User: The target is a Streptomyces NUDIX domain-containing protein: MSRAVTSLLRRHRRQLRPDEPRWHPRATGSLALWQLDGDIALVLPTYNQRGWYLPGGALEQDEDPERALSRELLEETGLRRQPLRLLVIESVRADPARGKPAGENYIWQVEPPTRQEWDNIRLPPQELKDKRLVPPSDLGQFVRPALERRIRTALKAQATNTTLYLPPSH

The starting nanobody is: QVQLVESGGGLVQAGDSLRLSCAASGRTSSKFDRGWFRQAPGKERERVASINGRTGTTDYADSVKGRFTISRDNAKRTLYLQMNTLKPEDTAVYYCAAVDRYFEEYWGQGTQVTVSS

The predicted pose of the binder on its target:
């Protein structure tokens, strides 16, 4: 990862205030914009009622966002991948009433799978029940509006060769 | 669909102990973070105790540290809160919660704990 991207991560990282709830040590996640022939890779967790998501997940305690992405992709797909470039940093607002701390989501550009690699993915059946490649035009049929915005922001960042900041919604 | 159901609440006197249980049903994972929260009338909900799903590391609010113990039984998909040396200020509705790796939250309906002098 470039020094410029590393500096951007440090500038946008937010520490918990002393009075914020501590539901999670870091309420952050790393997600992959993972594409094959322009289609976007989505996964469907066995336990998530909200539908299709990007591959990835929450950071472990003291884990770097890059390491979290690689770990989650290996766990979910069996494929070893390193993030190529940071596309989006999204700040997530604390919700004290629900005990939810502030945090960040990181969306990474990831080297595409080959078609053979994609077809041969064996999902961990206790965690994921399906995978799908979805054209960008169809995203609204599969993902909720918040995730669609994140994906479209990541696509814009990729197309413009930049890194974009998403401020907290609502 | 994940469902969480608390039990074990009730009316007790100061100094007593109670053990709360939270049974999880539906498709869950031992990797979910789990926690206990409470809300007294007119107050904000606060975290009481939590356990990291992957590491088993626990954390406690200062007000309950040393008196309350969170634990889990992954085989039974049950979370526990052992509450010792109860005080009137522990009176609240207690909720169990779980968080999956995509930060989706699951909450129980709550169980009332009332501690009288």
């Amino acid at each position: 990862m470039s020094r410029a991207v590393t500096s951007l991560l440090r500038r946008h990282r937010r520490q918990l205030r002393p009075d914020e709830p501590r539901w999670h040590p870091r309420a952050t996640g790393s997600l992959a914009l993972w594409q094959l022939d322009g289609d976007i890779a989505l996964v469907l967790p066995t336990y998530n009622q909200r539908g299709w998501y990007l591959p990835g997940g929450a950071l472990e305690q003291d884990e770097d966002p890059e390491r979290a992405l690689s770990r989650e992709l290996l766990e979910e797909t069996g494929l070893r991948r390193q993030p190529l470039r940071l596309l989006v940093i999204e700040s997530v607002r604390a919700d004290p009433a629900r005990g939810k701390p502030a945090g960040e989501n990181y969306i990474w550009q990831v080297e595409p799978p080959t078609r053979q690699e994609w077809d041969n993915i064996r999902l961990p059946p206790q965690e994921l029940k399906d995978k799908r490649l979805v054209p960008p035009s169809d995203l609204g049929q599969f993902v909720r509006p918040a995730l669609e915005r994140r994906i479209r922001t990541a696509l814009k960042a990729q197309a413009t060769n930049t890194t974009l900041y998403l401020p907290p919604s609502h | 669909q994940v469902q969480l159901v608390e039990s074990g609440g009730g009316l007790v006197q100061a100094g007593d102990s109670l053990r709360l249980s939270c049974a999880a049903s539906g498709r869950t994972s031992s990797k979910f973070d789990r926690g206990w929260f409470r809300q007294a009338p007119g107050k904000e909900r606060e975290r009481v105790a939590s356990i990291n799903g992957r590491t088993g590391t626990t954390d406690y609010a200062d007000s309950v540290k040393g008196r309350f113990t969170i634990s889990r039984d992954n085989a039974k998909r049950t979370l526990y809160l052992q509450m010792n040396t109860l005080k009137p200020e522990d009176t609240a509705v207690y909720y169990c919660a779980a968080v999956d790796r995509y930060f989706e939250e699951y909450w129980g309906q709550g169980t009332q704990v009332t501690v009288s002098s």

How does it sit?

Expert: All structures and binding effects here are computed, not measured. Numbering is sequential along each chain. In the binder's CDR3, Arg101 pairs with target Glu72 and Glu76, while Tyr102 rests against target Pro45 and Tyr53. CDR1 lies on target Tyr47, and CDR2 reaches target Glu60.

User: Which way does binding move with Asp33Val/Val99Asn?

Expert: It is predicted to deteriorate. Originally, CDR1's Asp33 touches target His24, and CDR3's Val99 touches target Trp23 and His24. The variant cannot be placed reliably, so the cause is unclear.

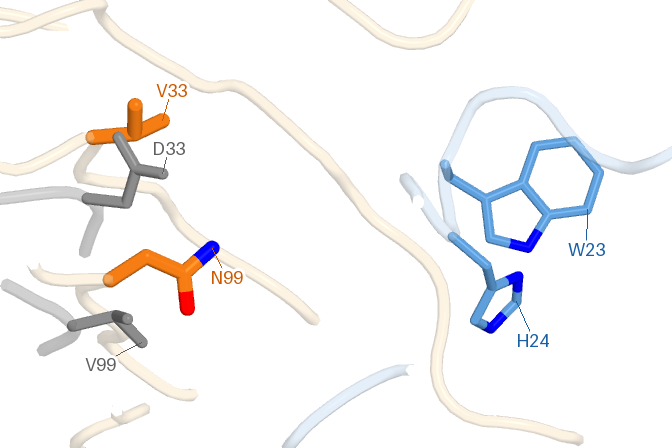
Asp33Val/Val99Asn by target Trp23 and His24, with old side chains gray, new ones orange and target residues blue. Each close-up shows one of several predicted models, with close polar atoms joined by dashes; the text counts only contacts that most of the models share.

User: Should Val99Leu/Tyr102Leu bind worse than the start?

Expert: Yes, it is expected to. Its new contacts are uncertain, but losing the aromatic ring against target Pro45 and Tyr53 may cost packing.

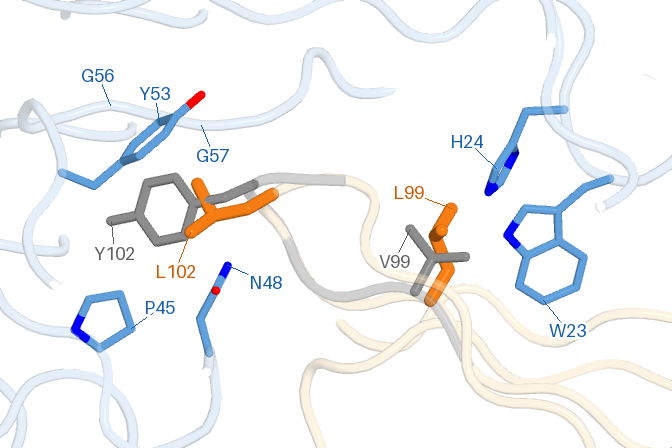
Val99Leu/Tyr102Leu with target Trp23, His24, Pro45 and Tyr53.

User: Will the target be bound less tightly after Ser50Tyr/Tyr102Leu?

Expert: Yes, less tightly, by prediction. The same ring goes, and CDR2's Ser50, which grazes target Trp23, becomes bulky. Without a dependable pose, neither substitution can be singled out.

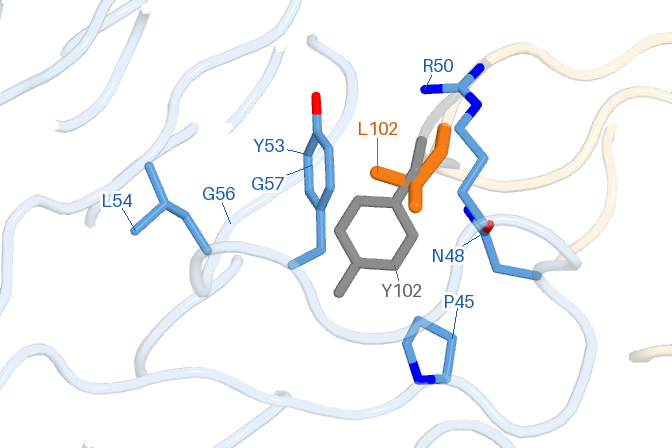
Tyr102Leu with target Pro45 and Tyr53.

User: Does Asp100Glu/Glu104Lys leave binding intact?

Expert: No, it impairs modelled binding. In the starting CDR3, Asp100 touches target Tyr47 and Glu104 pairs with target Arg50. Lysine might repel that arginine, though the variant's placement is unresolved.

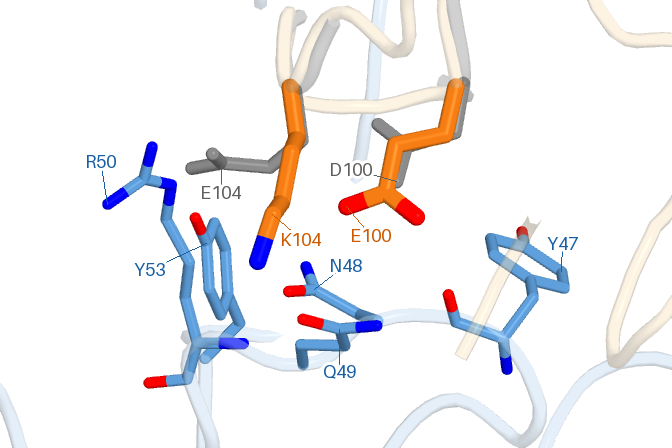
Asp100Glu/Glu104Lys, laid onto the earlier pose, with target Tyr47 and Arg50.

User: Would Ser29Leu/Phe32Leu tighten or loosen the grip?

Expert: Loosen it, by prediction, so the start remains the best design so far. In CDR1, leucines can copy neither Ser29's hydrogen bond to target Glu127 nor Phe32's aromatic contact with target Tyr47. Where they settle is uncertain.

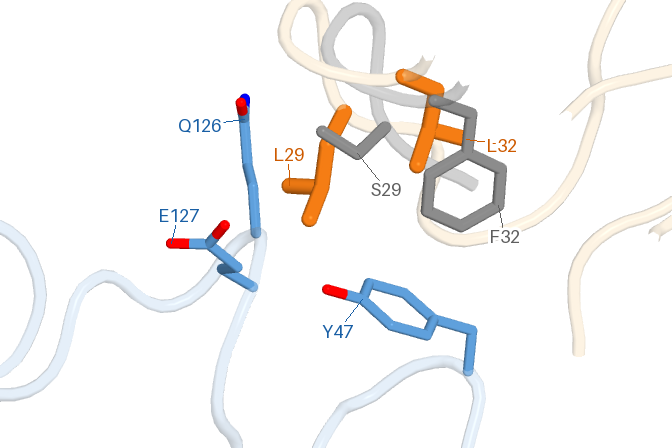
Ser29Leu/Phe32Leu with target Tyr47 and Glu127.

User: Is Asn52Arg/Glu105Asp harmful or helpful?

Expert: Helpful, as computed, and both substitutions carry forward. Two marginal contacts become salt bridges: CDR2's Arg52 with target Glu60, and CDR3's Asp105 with target Arg98. Binder Phe103 also gains a backbone hydrogen bond to target Lys100. Better charge pairing plausibly contributes.

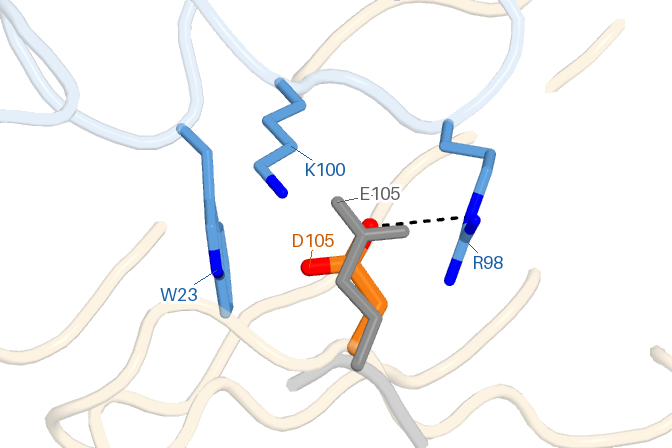
Glu105Asp with target Arg98 and Lys100.

User: How does binding shift with Arg27Ser/Arg101Lys?

Expert: It is predicted to improve, making this the best design so far. CDR1's smaller Ser27 keeps its packing and adds a hydrogen bond to target Thr46's backbone. Binder Lys101 retains both salt bridges and touches target Gly57, but gives up a hydrogen bond to target Tyr47. Binder Arg52 loses its bridge, suggesting that pairing is dispensable.

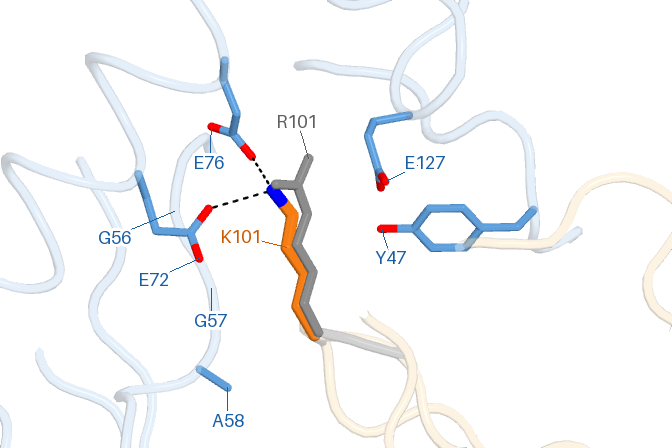
Arg101Lys with target Gly57, Glu72 and Glu76.

User: Should Ser29Arg/Ala98Asp bind worse than that design?

Expert: Yes, worse in the prediction. Binder Arg29 only brushes target Glu127, losing serine's hydrogen bond despite the complementary charge. CDR3's Ala98 skims target Trp23, whereas aspartate finds no lasting partner.

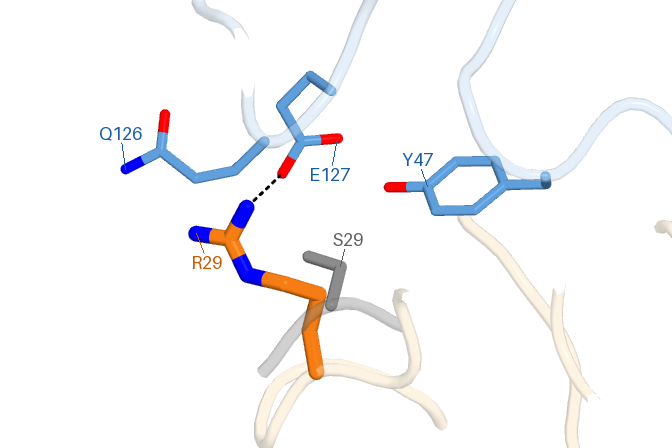
Ser29Arg with target Gln126 and Glu127.

User: Will the hold be weaker after Arg52Gln/Phe103Ser?

Expert: No, it is modelled as about equal, and the pair is not kept. Binder Gln52 rests on target His24, which arginine by now only grazes. Binder Ser103 loses the ring's packing on target His24, Ala27, Thr28 and Ala58 but retains the backbone hydrogen bond, perhaps softening the loss.

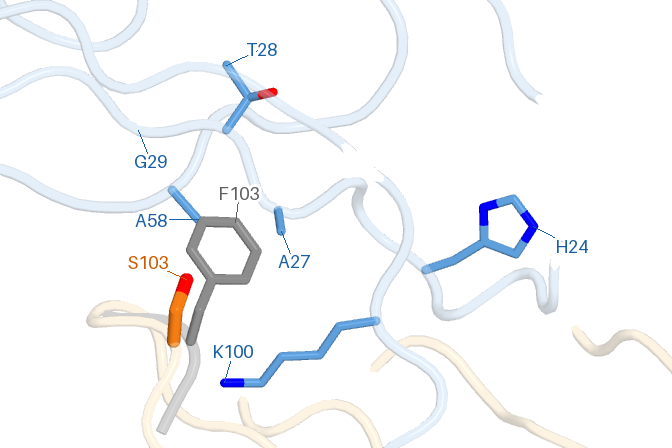
Phe103Ser with target Ala27, Thr28, Ala58 and Lys100.

User: Does binding survive Phe32Tyr/Phe103Tyr intact?

Expert: No, predicted binding falls sharply. These binder rings lie against target Tyr47 and the target's Ala27 patch, respectively. Added hydroxyls may crowd them or be buried unpaired, but no trustworthy pose shows this.

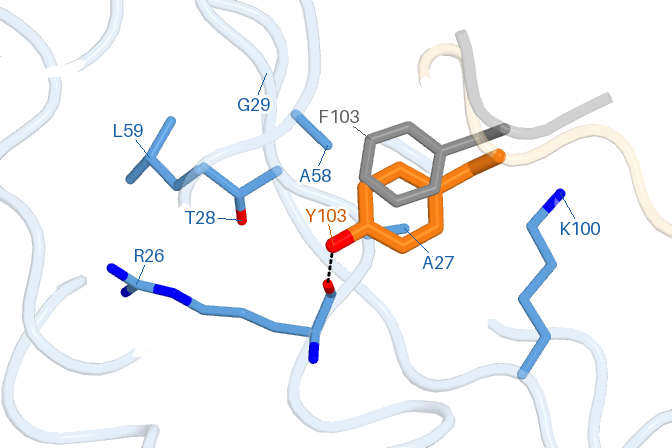
Phe103Tyr with target Ala27, Thr28 and Ala58.

User: Would Arg54Phe/Asp100Ser strengthen or slacken the grip?

Expert: Slacken it, as modelled. CDR2's Phe54 still touches target Glu60 but forfeits the salt bridges to target Glu60 and Glu75. Binder Ser100 loses aspartate's hydrogen bond to target Asn48. Packing apparently cannot replace these polar links.

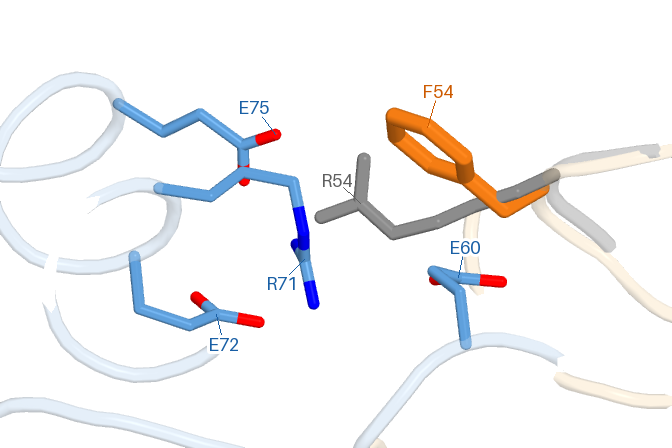
Arg54Phe with target Glu60, Arg71 and Glu75.

User: Does Val99Gly/Tyr102Trp harm or help the complex?

Expert: Neither; it is predicted to be roughly neutral and is not kept. Binder Trp102 adds packing on target Val43 and Gly56, and trades a hydrogen bond to target Glu76 for one to target Leu54's backbone. Binder Gly99 loses valine's contact with target Trp23, so the effects may cancel.

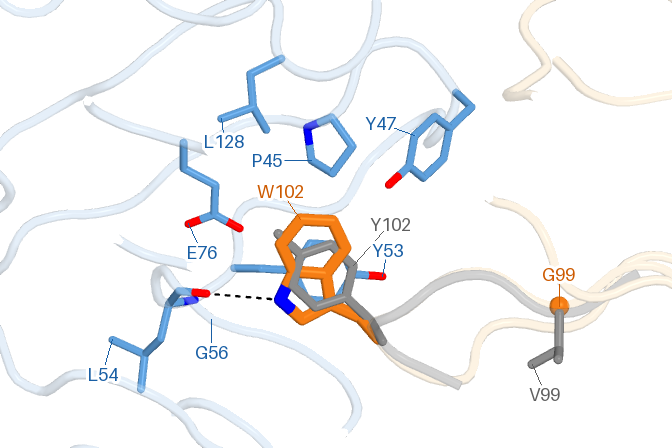
Val99Gly/Tyr102Trp with target Tyr53, Leu54 and Glu76.

User: Which direction does binding take with Val99Tyr/Tyr102Trp?

Expert: Predicted binding improves, and both carry forward. Binder Trp102 again reaches target Val43 and Leu54. Binder Tyr99 leaves target Trp23 to lie against target Arg98 and hydrogen-bond to its backbone. Only position 99 differs from the previous round, so tyrosine is favored over glycine alongside this tryptophan.

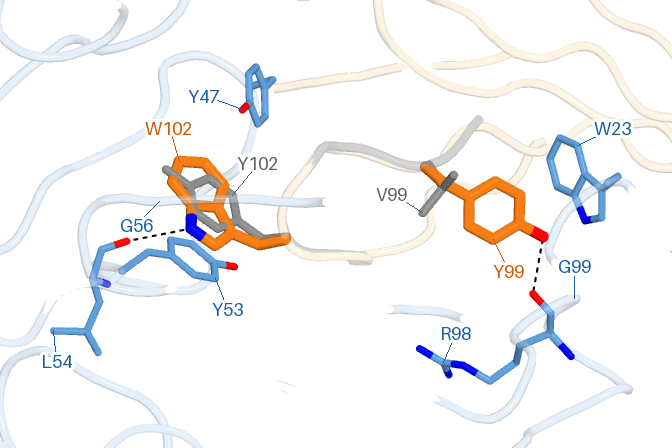
Val99Tyr/Tyr102Trp with target Trp23, Leu54 and Arg98.

User: Should Asp59Glu/Tyr99His bind worse than the best design so far?

Expert: Yes, far worse, by prediction. Binder His99 turns to target Trp23, abandoning target Arg98, while CDR2's Glu59 loses most of aspartate's contact with that tryptophan. Framework Arg45 also loses its hydrogen bond to target Ala97, so releasing this target loop may be costly.

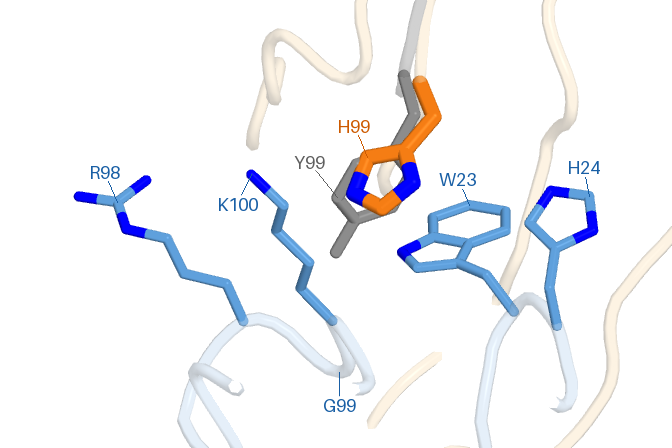
Tyr99His with target Trp23 and Arg98.

User: Will the target be held less tightly after Ser29Val/Phe32Tyr?

Expert: Yes, that is the prediction. Neither new residue keeps a stable contact, so their links to target Glu127 and Tyr47 disappear. Binder Ser27 also lets go of target Thr46, suggesting that CDR1 is unseated.

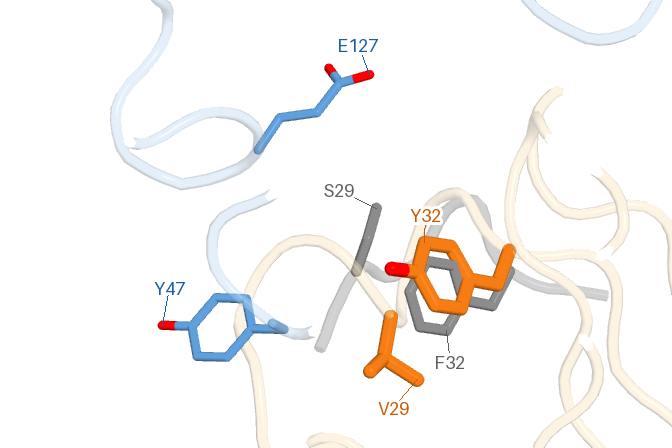
Ser29Val/Phe32Tyr with target Tyr47 and Glu127.

User: Which design is best overall, and what does this target want?

Expert: Arg27Ser/Asn52Arg/Val99Tyr/Arg101Lys/Tyr102Trp/Glu105Asp is predicted to bind far better than the start, with moderate confidence in its interface: QVQLVESGGGLVQAGDSLRLSCAASGSTSSKFDRGWFRQAPGKERERVASIRGRTGTTDYADSVKGRFTISRDNAKRTLYLQMNTLKPEDTAVYYCAAYDKWFEDYWGQGTQVTVSS

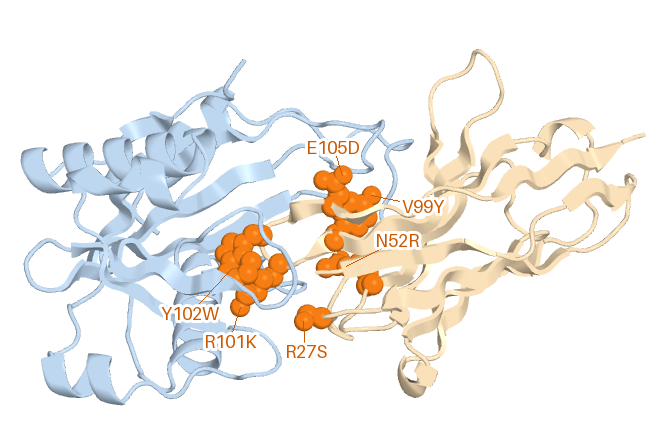
The final complex, with the target pale blue, the binder pale orange and side chains changed from the start as orange spheres.

The predictions favor a CDR3 with tyrosine at 99 against target Arg98, and a large aromatic at 102 beside target Pro45 and Tyr53. They also favor matched charges: positive side chains at binder 54 and 101 for the target's glutamates, and acidic ones at 104 and 105 for target Arg50 and Arg98. Around target Tyr47 and Glu127, they prefer binder Ser27, Ser29, Phe32 and Asp100.

They disfavor binder variants with larger residues at 29, leucine or tyrosine at 32, asparagine or histidine at 99, leucine at 102, or reversed charge at 104. Because the substitutions come in pairs, most of these single-position preferences remain inferences.